User: An aspartate sits beside a patch of phenylalanines and leucines on this target, a peptidyl-prolyl cis-trans isomerase from Pseudomonadota.

Target: MKELPVDQGTRVTLHFALKFSDGEVIDSTFEKEPATLEIGDDNLPENFEAYLMGMKAGDRNSYEVPPEKAFGQHNPNNVQTFKRSEFSADMVLEKGVMISFADARQSELPGVVSRVEGDQVEVDFNHPLAGRTLTFEVEIIDVEPVGQSH

Starting nanobody: EVQLVESGGGLVQPGGSLRLSCAASGRVLIISDMAWYRQAPGKGRELVAGISLLLLRKYADSVKGRFTISRDNAKNTLYLQMNSLRPEDTAVYYCAAVNYDDRTGFGFKEEDFAYWGQGTLVTVSS

Predicted structure:
């Protein structure tokens, strides 16, 4: 019997994982309950939704998602250099450490230390996933027409 | 540390609508999962709706079609639009979140969330 493919106007139950290229998991349902979404109601970002189109229940795929389809390109204008003296002496500053800055609007602005060289500390304020090629793993569990899910 | 502050609760008649907000602030704001939970008097806390970093959503069966969860990543704010409210929706509503680097799992189970708000009361009564 022919399975219904993922298409506009379908409800999809799926497992997914989003990973870095080295396999570190960012987001996953595989150890948990599957997610349910409806194609065309903007529940999943359009570029990720496009990878699901045409898949059927039981299908399993893994996709490489380039930055322009994921969280955007890395913008070098969002990288700033500070002197070590601008931070507390007891603060640990090494590549990958996440620190928060208050901006003029009193909002917290997170940044990640990208380089420490002498007394210079580079902090990257891009989205942490900007510029990254990510792996999007998908397993389709079920596909139903919207409004006929019994 | 991440702080969560809910707002938008109140008294509403059956069939009415409310919009809850939850503002996240603090040290690290790369939040992978966020959710709304509720606790009615004399009952345990239950999931209402969850939303992942990729904006995938999950709803409790009792609220599907009536409630909509959303998030604004630029403002680190979580929302819950509640329509067609019923007396059984009366509860304290809690915002929950987990940071990317604090996670012990993925999903929308209560034990997966590291940070919780103080709650906002929603009363649905004539």
């Amino acid at each position: 019997m022919k399975e219904l493919p993922v298409d506009q106007g379908t409800r999809v139950t799926l497992h997914f994982a989003l990973k870095f290229s080295d396999g570190e998991v960012i987001d996953s349902t595989f150890e948990k309950e599957p997610a349910t979404l409806e194609i065309g109601d903007d529940n999943l970002p359009e570029n990720f939704e496009a990878y699901l189109m045409g898949m059927k229940a039981g299908d399993r795929n893994s996709y490489e998602v380039p930055p322009e389809k994921a969280f955007g390109q890395h913008n070098p204008n969002n990288v700033q250099t500070f002197k070590r003296s601008e931070f507390s002496a007891d603060m640990v500053l090494e590549k990958g450490v996440m620190i928060s800055f208050a901006d003029a609007r009193q909002s917290e602005l997170p940044g990640v230390v990208s380089r420490v060289e002498g007394d210079q500390v580079e902090v990257d304020f891009n989205h942490p996933l900007a510029g990254r090629t990510l792996t999007f793993e998908v397993e389709i569990i079920d596909v139903e027409p919207v409004g006929q899910s019994h | 540390e991440v702080q969560l502050v809910e707002s938008g609760g109140g008294l509403v008649q059956p069939g009415g609508s409310l919009r809850l907000s939850c503002a996240a602030s603090g040290r690290v704001l790369i939040i992978s999962d966020m959710a709304w939970y509720r606790q009615a008097p004399g009952k345990g806390r239950e999931l209402v709706a969850g939303i992942s970093l990729l904006l995938l959503r999950k709803y409790a069966d009792s609220v599907k079609g009536r409630f909509t969860i959303s998030r604004d990543n630029a403002k680190n704010t979580l929302y819950l639009q509640m329509n067609s409210l019923r007396p059984e929706d009366t509860a304290v509503y809690y915002c929950a979140a987990v940071n990317y680097d604090d996670r012990t799992g993925f999903g929308f189970k209560e034990e997966d969330f590291a940070y919780w708000g103080q709650g906002t009361l929603v009363t649905v009564s004539s």

How do they meet?

Model: Numbering each chain sequentially, that aspartate is target D27. Leucines in the binder's CDR2 cover the patch, while CDR1 reaches target M98 and P128, and CDR3 reaches target F20 and I26. All structures and outcomes here are computed predictions, not measurements. Each design is compared with the reference, the best so far.

User: What does L29->V/L54->F do?

Model: Binder L29 has no steady partner, while L54 rests against target F16, L18, L44 and F48. The design underperforms in silico, with no reliable pose. Phenylalanine may crowd the patch, but the two changes cannot be separated.

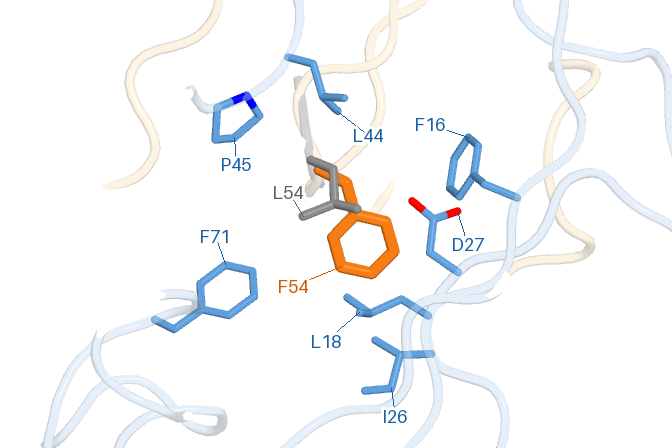
L54->F laid onto the earlier pose near target F16, L18 and L44, with the old side chain gray, the new orange and target residues blue. The close-ups each come from a single predicted structure, whose polar contacts are dashed; the description keeps to bonds found in a majority of the models.

User: And S52->Y, in CDR2?

Model: The serine grazes target D27. With tyrosine, the nanobody is predicted to bind more weakly. Its placement is uncertain, though the rigid ring may fit poorly here.

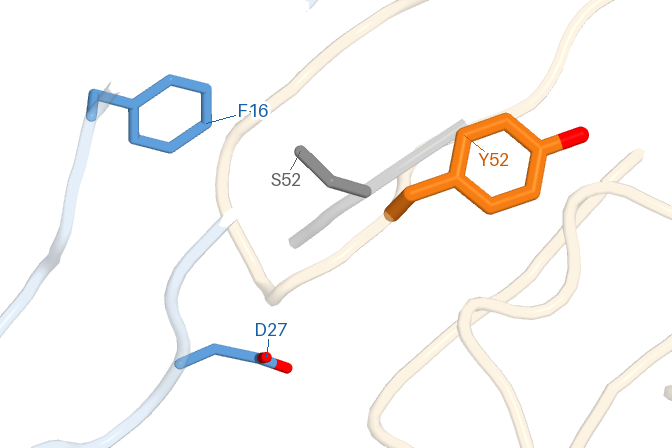
S52->Y beside target F16 and D27.

User: What about R27->F, in CDR1?

Model: Binder R27 only brushes target M98. This design is inferior by the score, and there is no dependable structure to explain why.

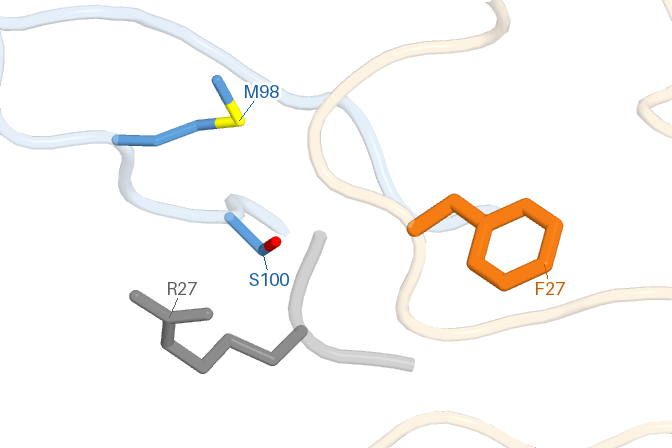
R27->F laid onto the earlier pose, near target M98 and S100.

User: Next door, G26->H?

Model: The glycine makes no lasting target contact. Histidine underperforms in silico and leaves the pose unresolved. Perhaps the loop needs glycine's backbone freedom.

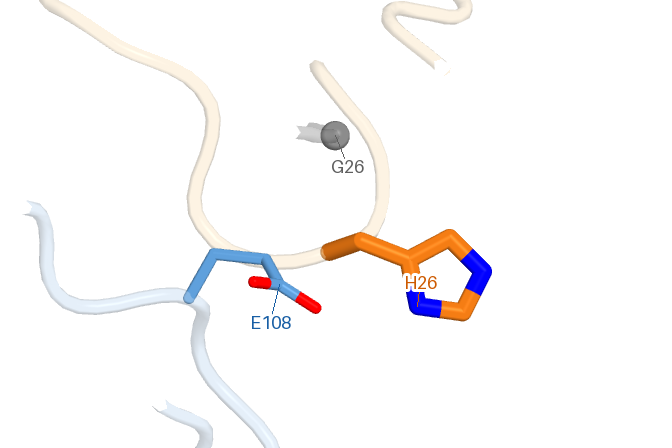
G26->H laid onto the earlier pose, near target E108.

User: How does S32->V fare?

Model: This CDR1 serine has no consistent partner. The design is predicted to bind more tightly and becomes the reference. Valine lies against target I26 and D27, probably adding a useful nonpolar contact with the isoleucine.

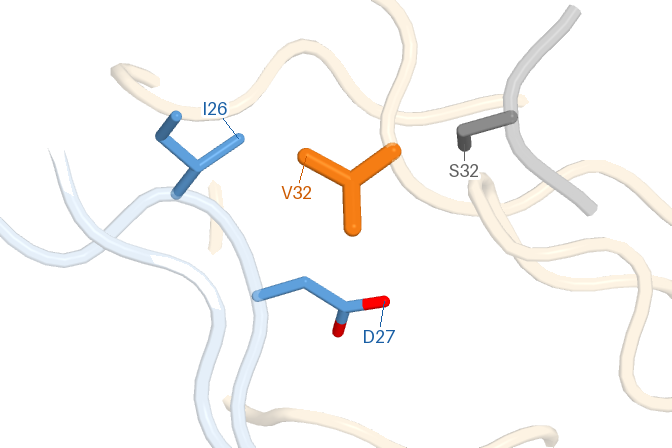
S32->V with target I26 and D27.

User: What of L54->R/G105->W?

Model: Binder L54 nestles among target F16, L18, L44, P45, F48 and F136, while G105 in CDR3 skims target K32. The pair is far inferior by the score and cannot be placed reliably. Burying a charge in that oily pocket is a likely cost, though tryptophan may contribute.

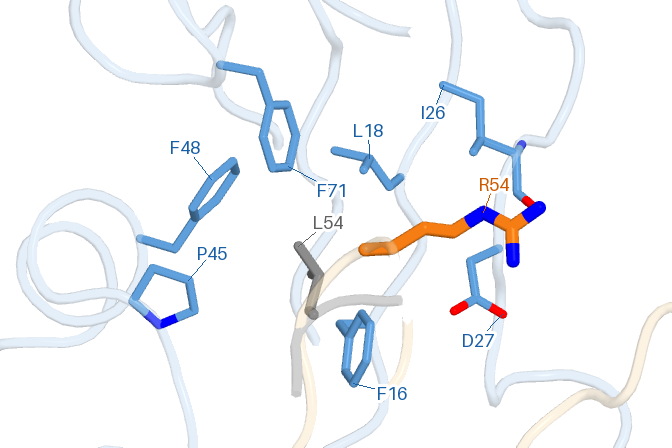
L54->R among target F16, L18, P45 and F48.

User: And D33->R/S52->R?

Model: Binder D33, in CDR1, holds its negative charge near target D27, which binder S52 lightly touches. This design is predicted to bind far more tightly, and both changes join V32 in the reference. Both arginines form salt bridges with target D27. Binder R52 also leans on target F16, and binder R57 on target N43. Turning repulsion into attraction plausibly explains the gain, though neither change can be credited alone.

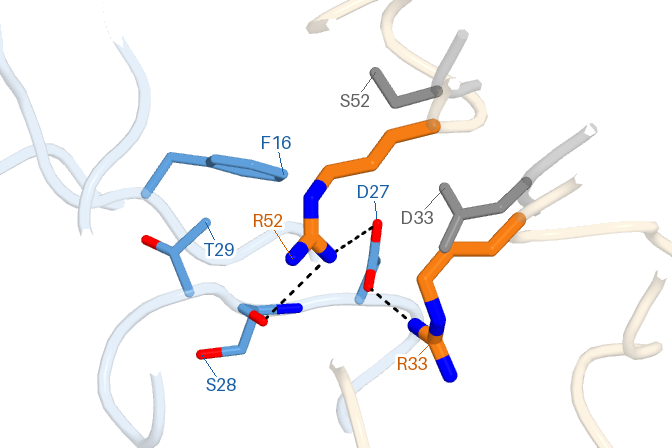
S52->R and D33->R with target F16, D27, S28 and T29.

User: What happens with V32->K?

Model: The valine contacts target I26. Lysine underperforms in silico. It still reaches I26, but binder R103 loses its hydrogen bond to the target V25 backbone, and binder F106 leaves target E31. A compact nonpolar residue seems to fit better.

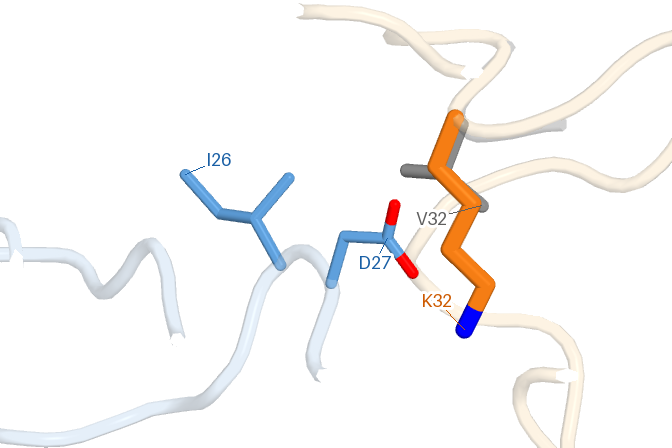
V32->K beside target I26 and D27.

User: And G26->I?

Model: In this reference, the glycine's backbone hydrogen-bonds to that of target M98. The variant is predicted to bind more weakly. That bond disappears, again suggesting a loop shape that favors glycine.

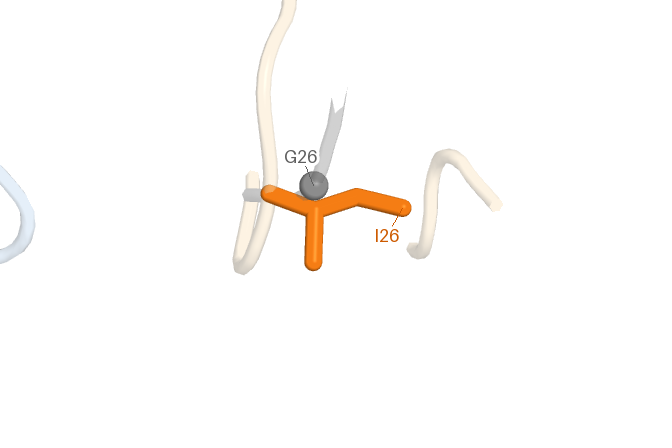
G26->I, with the old binder laid onto the new pose.

User: How about V28->W, in CDR1?

Model: Valine rests on target M98. The score is about level, so the reference stays. Tryptophan keeps that contact and binder R27 gains a salt bridge with target E94, without evident benefit.

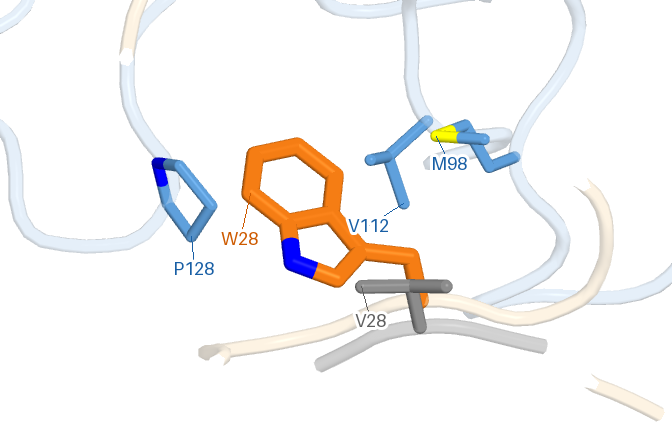
V28->W near target M98, V112 and P128.

User: What does L53->G/Y100->V do?

Model: Binder L53 meets target F71. Y100, in CDR3, lies against target F20, E24 and I26 and hydrogen-bonds to E24. The design underperforms greatly in silico, with no trustworthy pose. Both changes remove packing surface, so either could be responsible.

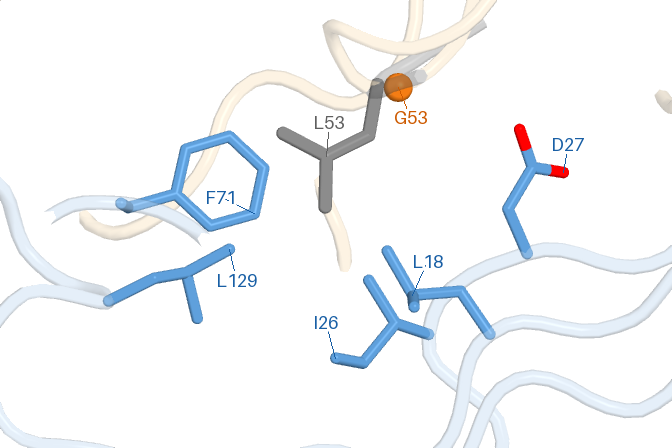
L53->G near target L18, F71 and L129.

User: And R27->N/Y100->V?

Model: Binder R27 grazes target G96, and Y100 has the contacts just described. Predicted binding is about unchanged, and neither change is kept. Asparagine brushes target G96 and M98, valine skims target V25 and I26, and binder L29 gains contact with target V112. The tyrosine looks dispensable, which points toward L53->G in the previous loss.

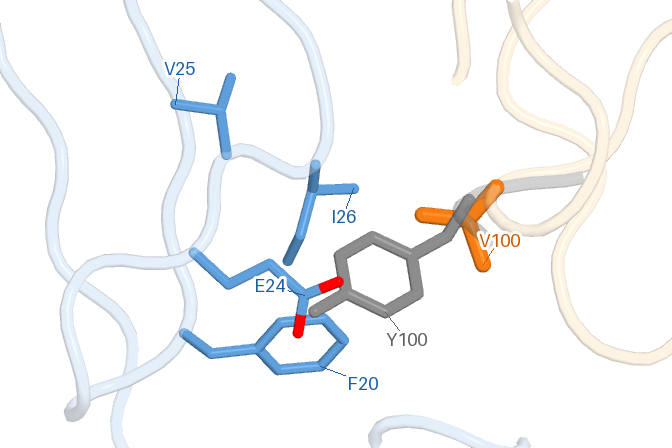
Y100->V with target F20, E24, V25 and I26.

User: What about R27->N alone?

Model: Replacing the arginine, with its faint touch on target G96, leaves the score similar and the reference in place. Asparagine brushes target M98, and binder F106 loses target E31. This change is therefore unlikely to be masking a large cost from Y100->V.

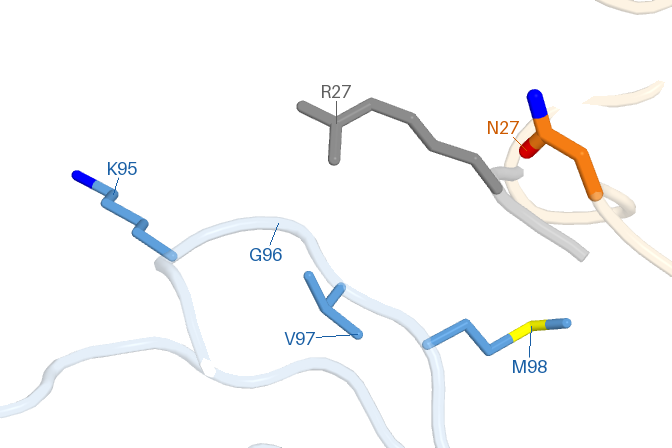
R27->N near target K95, G96, V97 and M98.

User: And L29->G, in CDR1?

Model: The leucine only just reaches target P128. Glycine outperforms it in silico and enters the reference. Its own contact with P128 remains marginal, but binder R27 gains a salt bridge with target E94 and contact with target V97. Added flexibility may let the loop settle better.

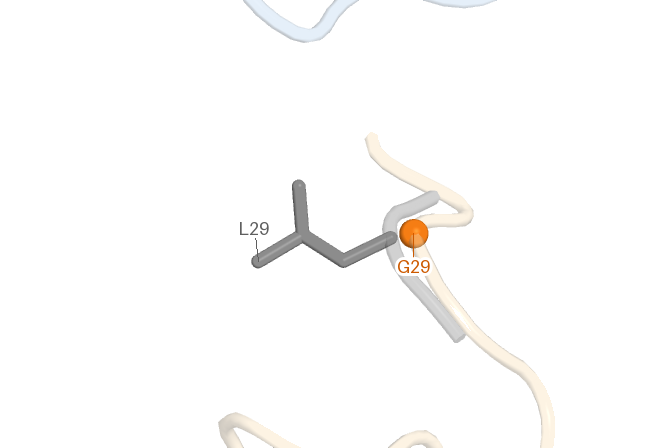
Close-up of L29->G in the binder.

User: How does L53->W fare?

Model: The leucine sits against target F71. This design is predicted to bind far more weakly. Tryptophan contacts target F71 and H127, and binder R52 reaches target T29, but binder R27, I30 and L55 lose their packing against target V97, P128 and P45, respectively. The large ring probably displaces its neighbors.

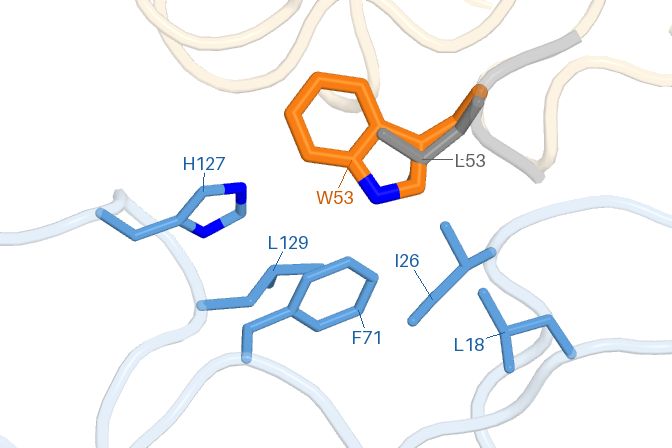
L53->W among target L18, F71, H127 and L129.

User: What about L56->A, in CDR2?

Model: Leucine touches target F16, A35, L37 and L44, and its backbone hydrogen-bonds to that of target N43. The score hardly moves, so leucine stays. Alanine retains the F16 contact and the backbone bond, while binder R52 and R57 rearrange their contacts, perhaps compensating.

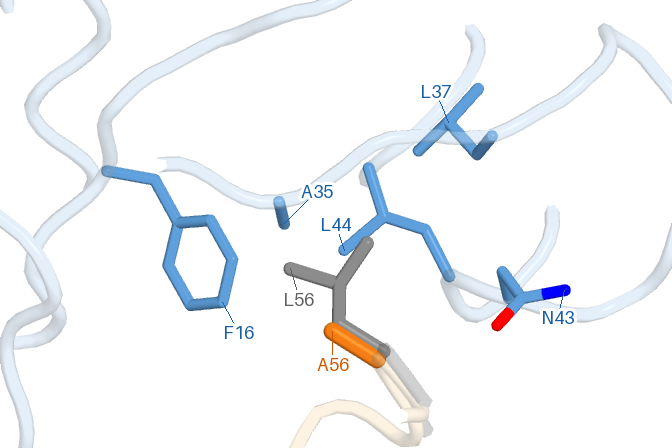
L56->A with target F16, A35, L37, N43 and L44.

User: And K58->E?

Model: This CDR2 lysine forms a salt bridge with target E33. The design performs comparably in silico and is not carried forward. Glutamate finds no steady partner, so the bridge apparently adds little, as is common for exposed ion pairs.

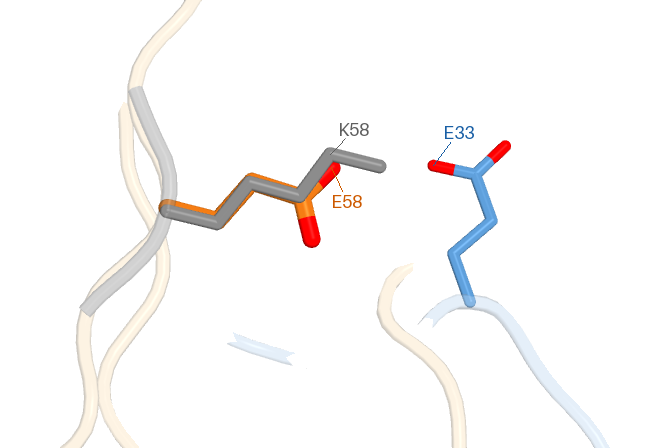
K58->E near target E33.

User: Which design is best overall, and what does this target want?

Model: The best carries L29->G/S32->V/D33->R/S52->R and is predicted to bind far more tightly than the start, with a confidently modelled interface.

Its sequence: EVQLVESGGGLVQPGGSLRLSCAASGRVGIIVRMAWYRQAPGKGRELVAGIRLLLLRKYADSVKGRFTISRDNAKNTLYLQMNSLRPEDTAVYYCAAVNYDDRTGFGFKEEDFAYWGQGTLVTVSS

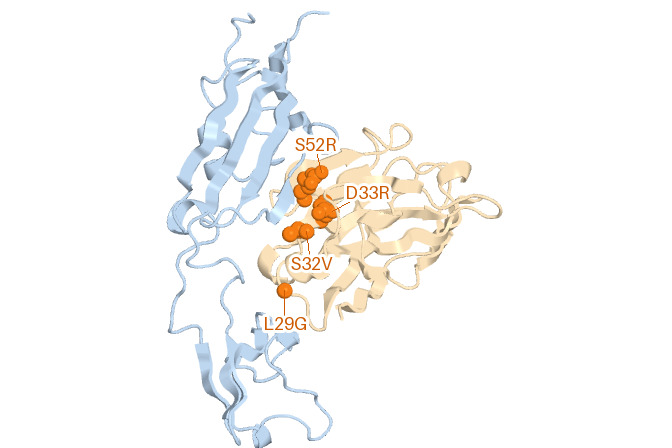
The whole final complex, target pale blue and binder pale orange, with side chains that differ from the start as orange spheres.

The predictions favor positive charge facing target D27, supplied jointly by arginines at binder positions 33 and 52. Alongside, they favor medium-sized hydrophobic side chains: binder L54 in the pocket around target F16 and F48, binder L53 against target F71, and binder V32 against target I26. In CDR1, glycines at 26 and 29 appear to help the loop lie along target E94 to M98.

Binder positions 28, 56, 58 and 100 tolerate the substitutions tried, despite their contacts. The changes to avoid are tryptophan at 53, tyrosine at 52, lysine at 32, phenylalanine at 27 and bulky residues at 26. Glycine at 53 and phenylalanine or arginine at 54 also look unfavorable, though that evidence comes only from paired changes.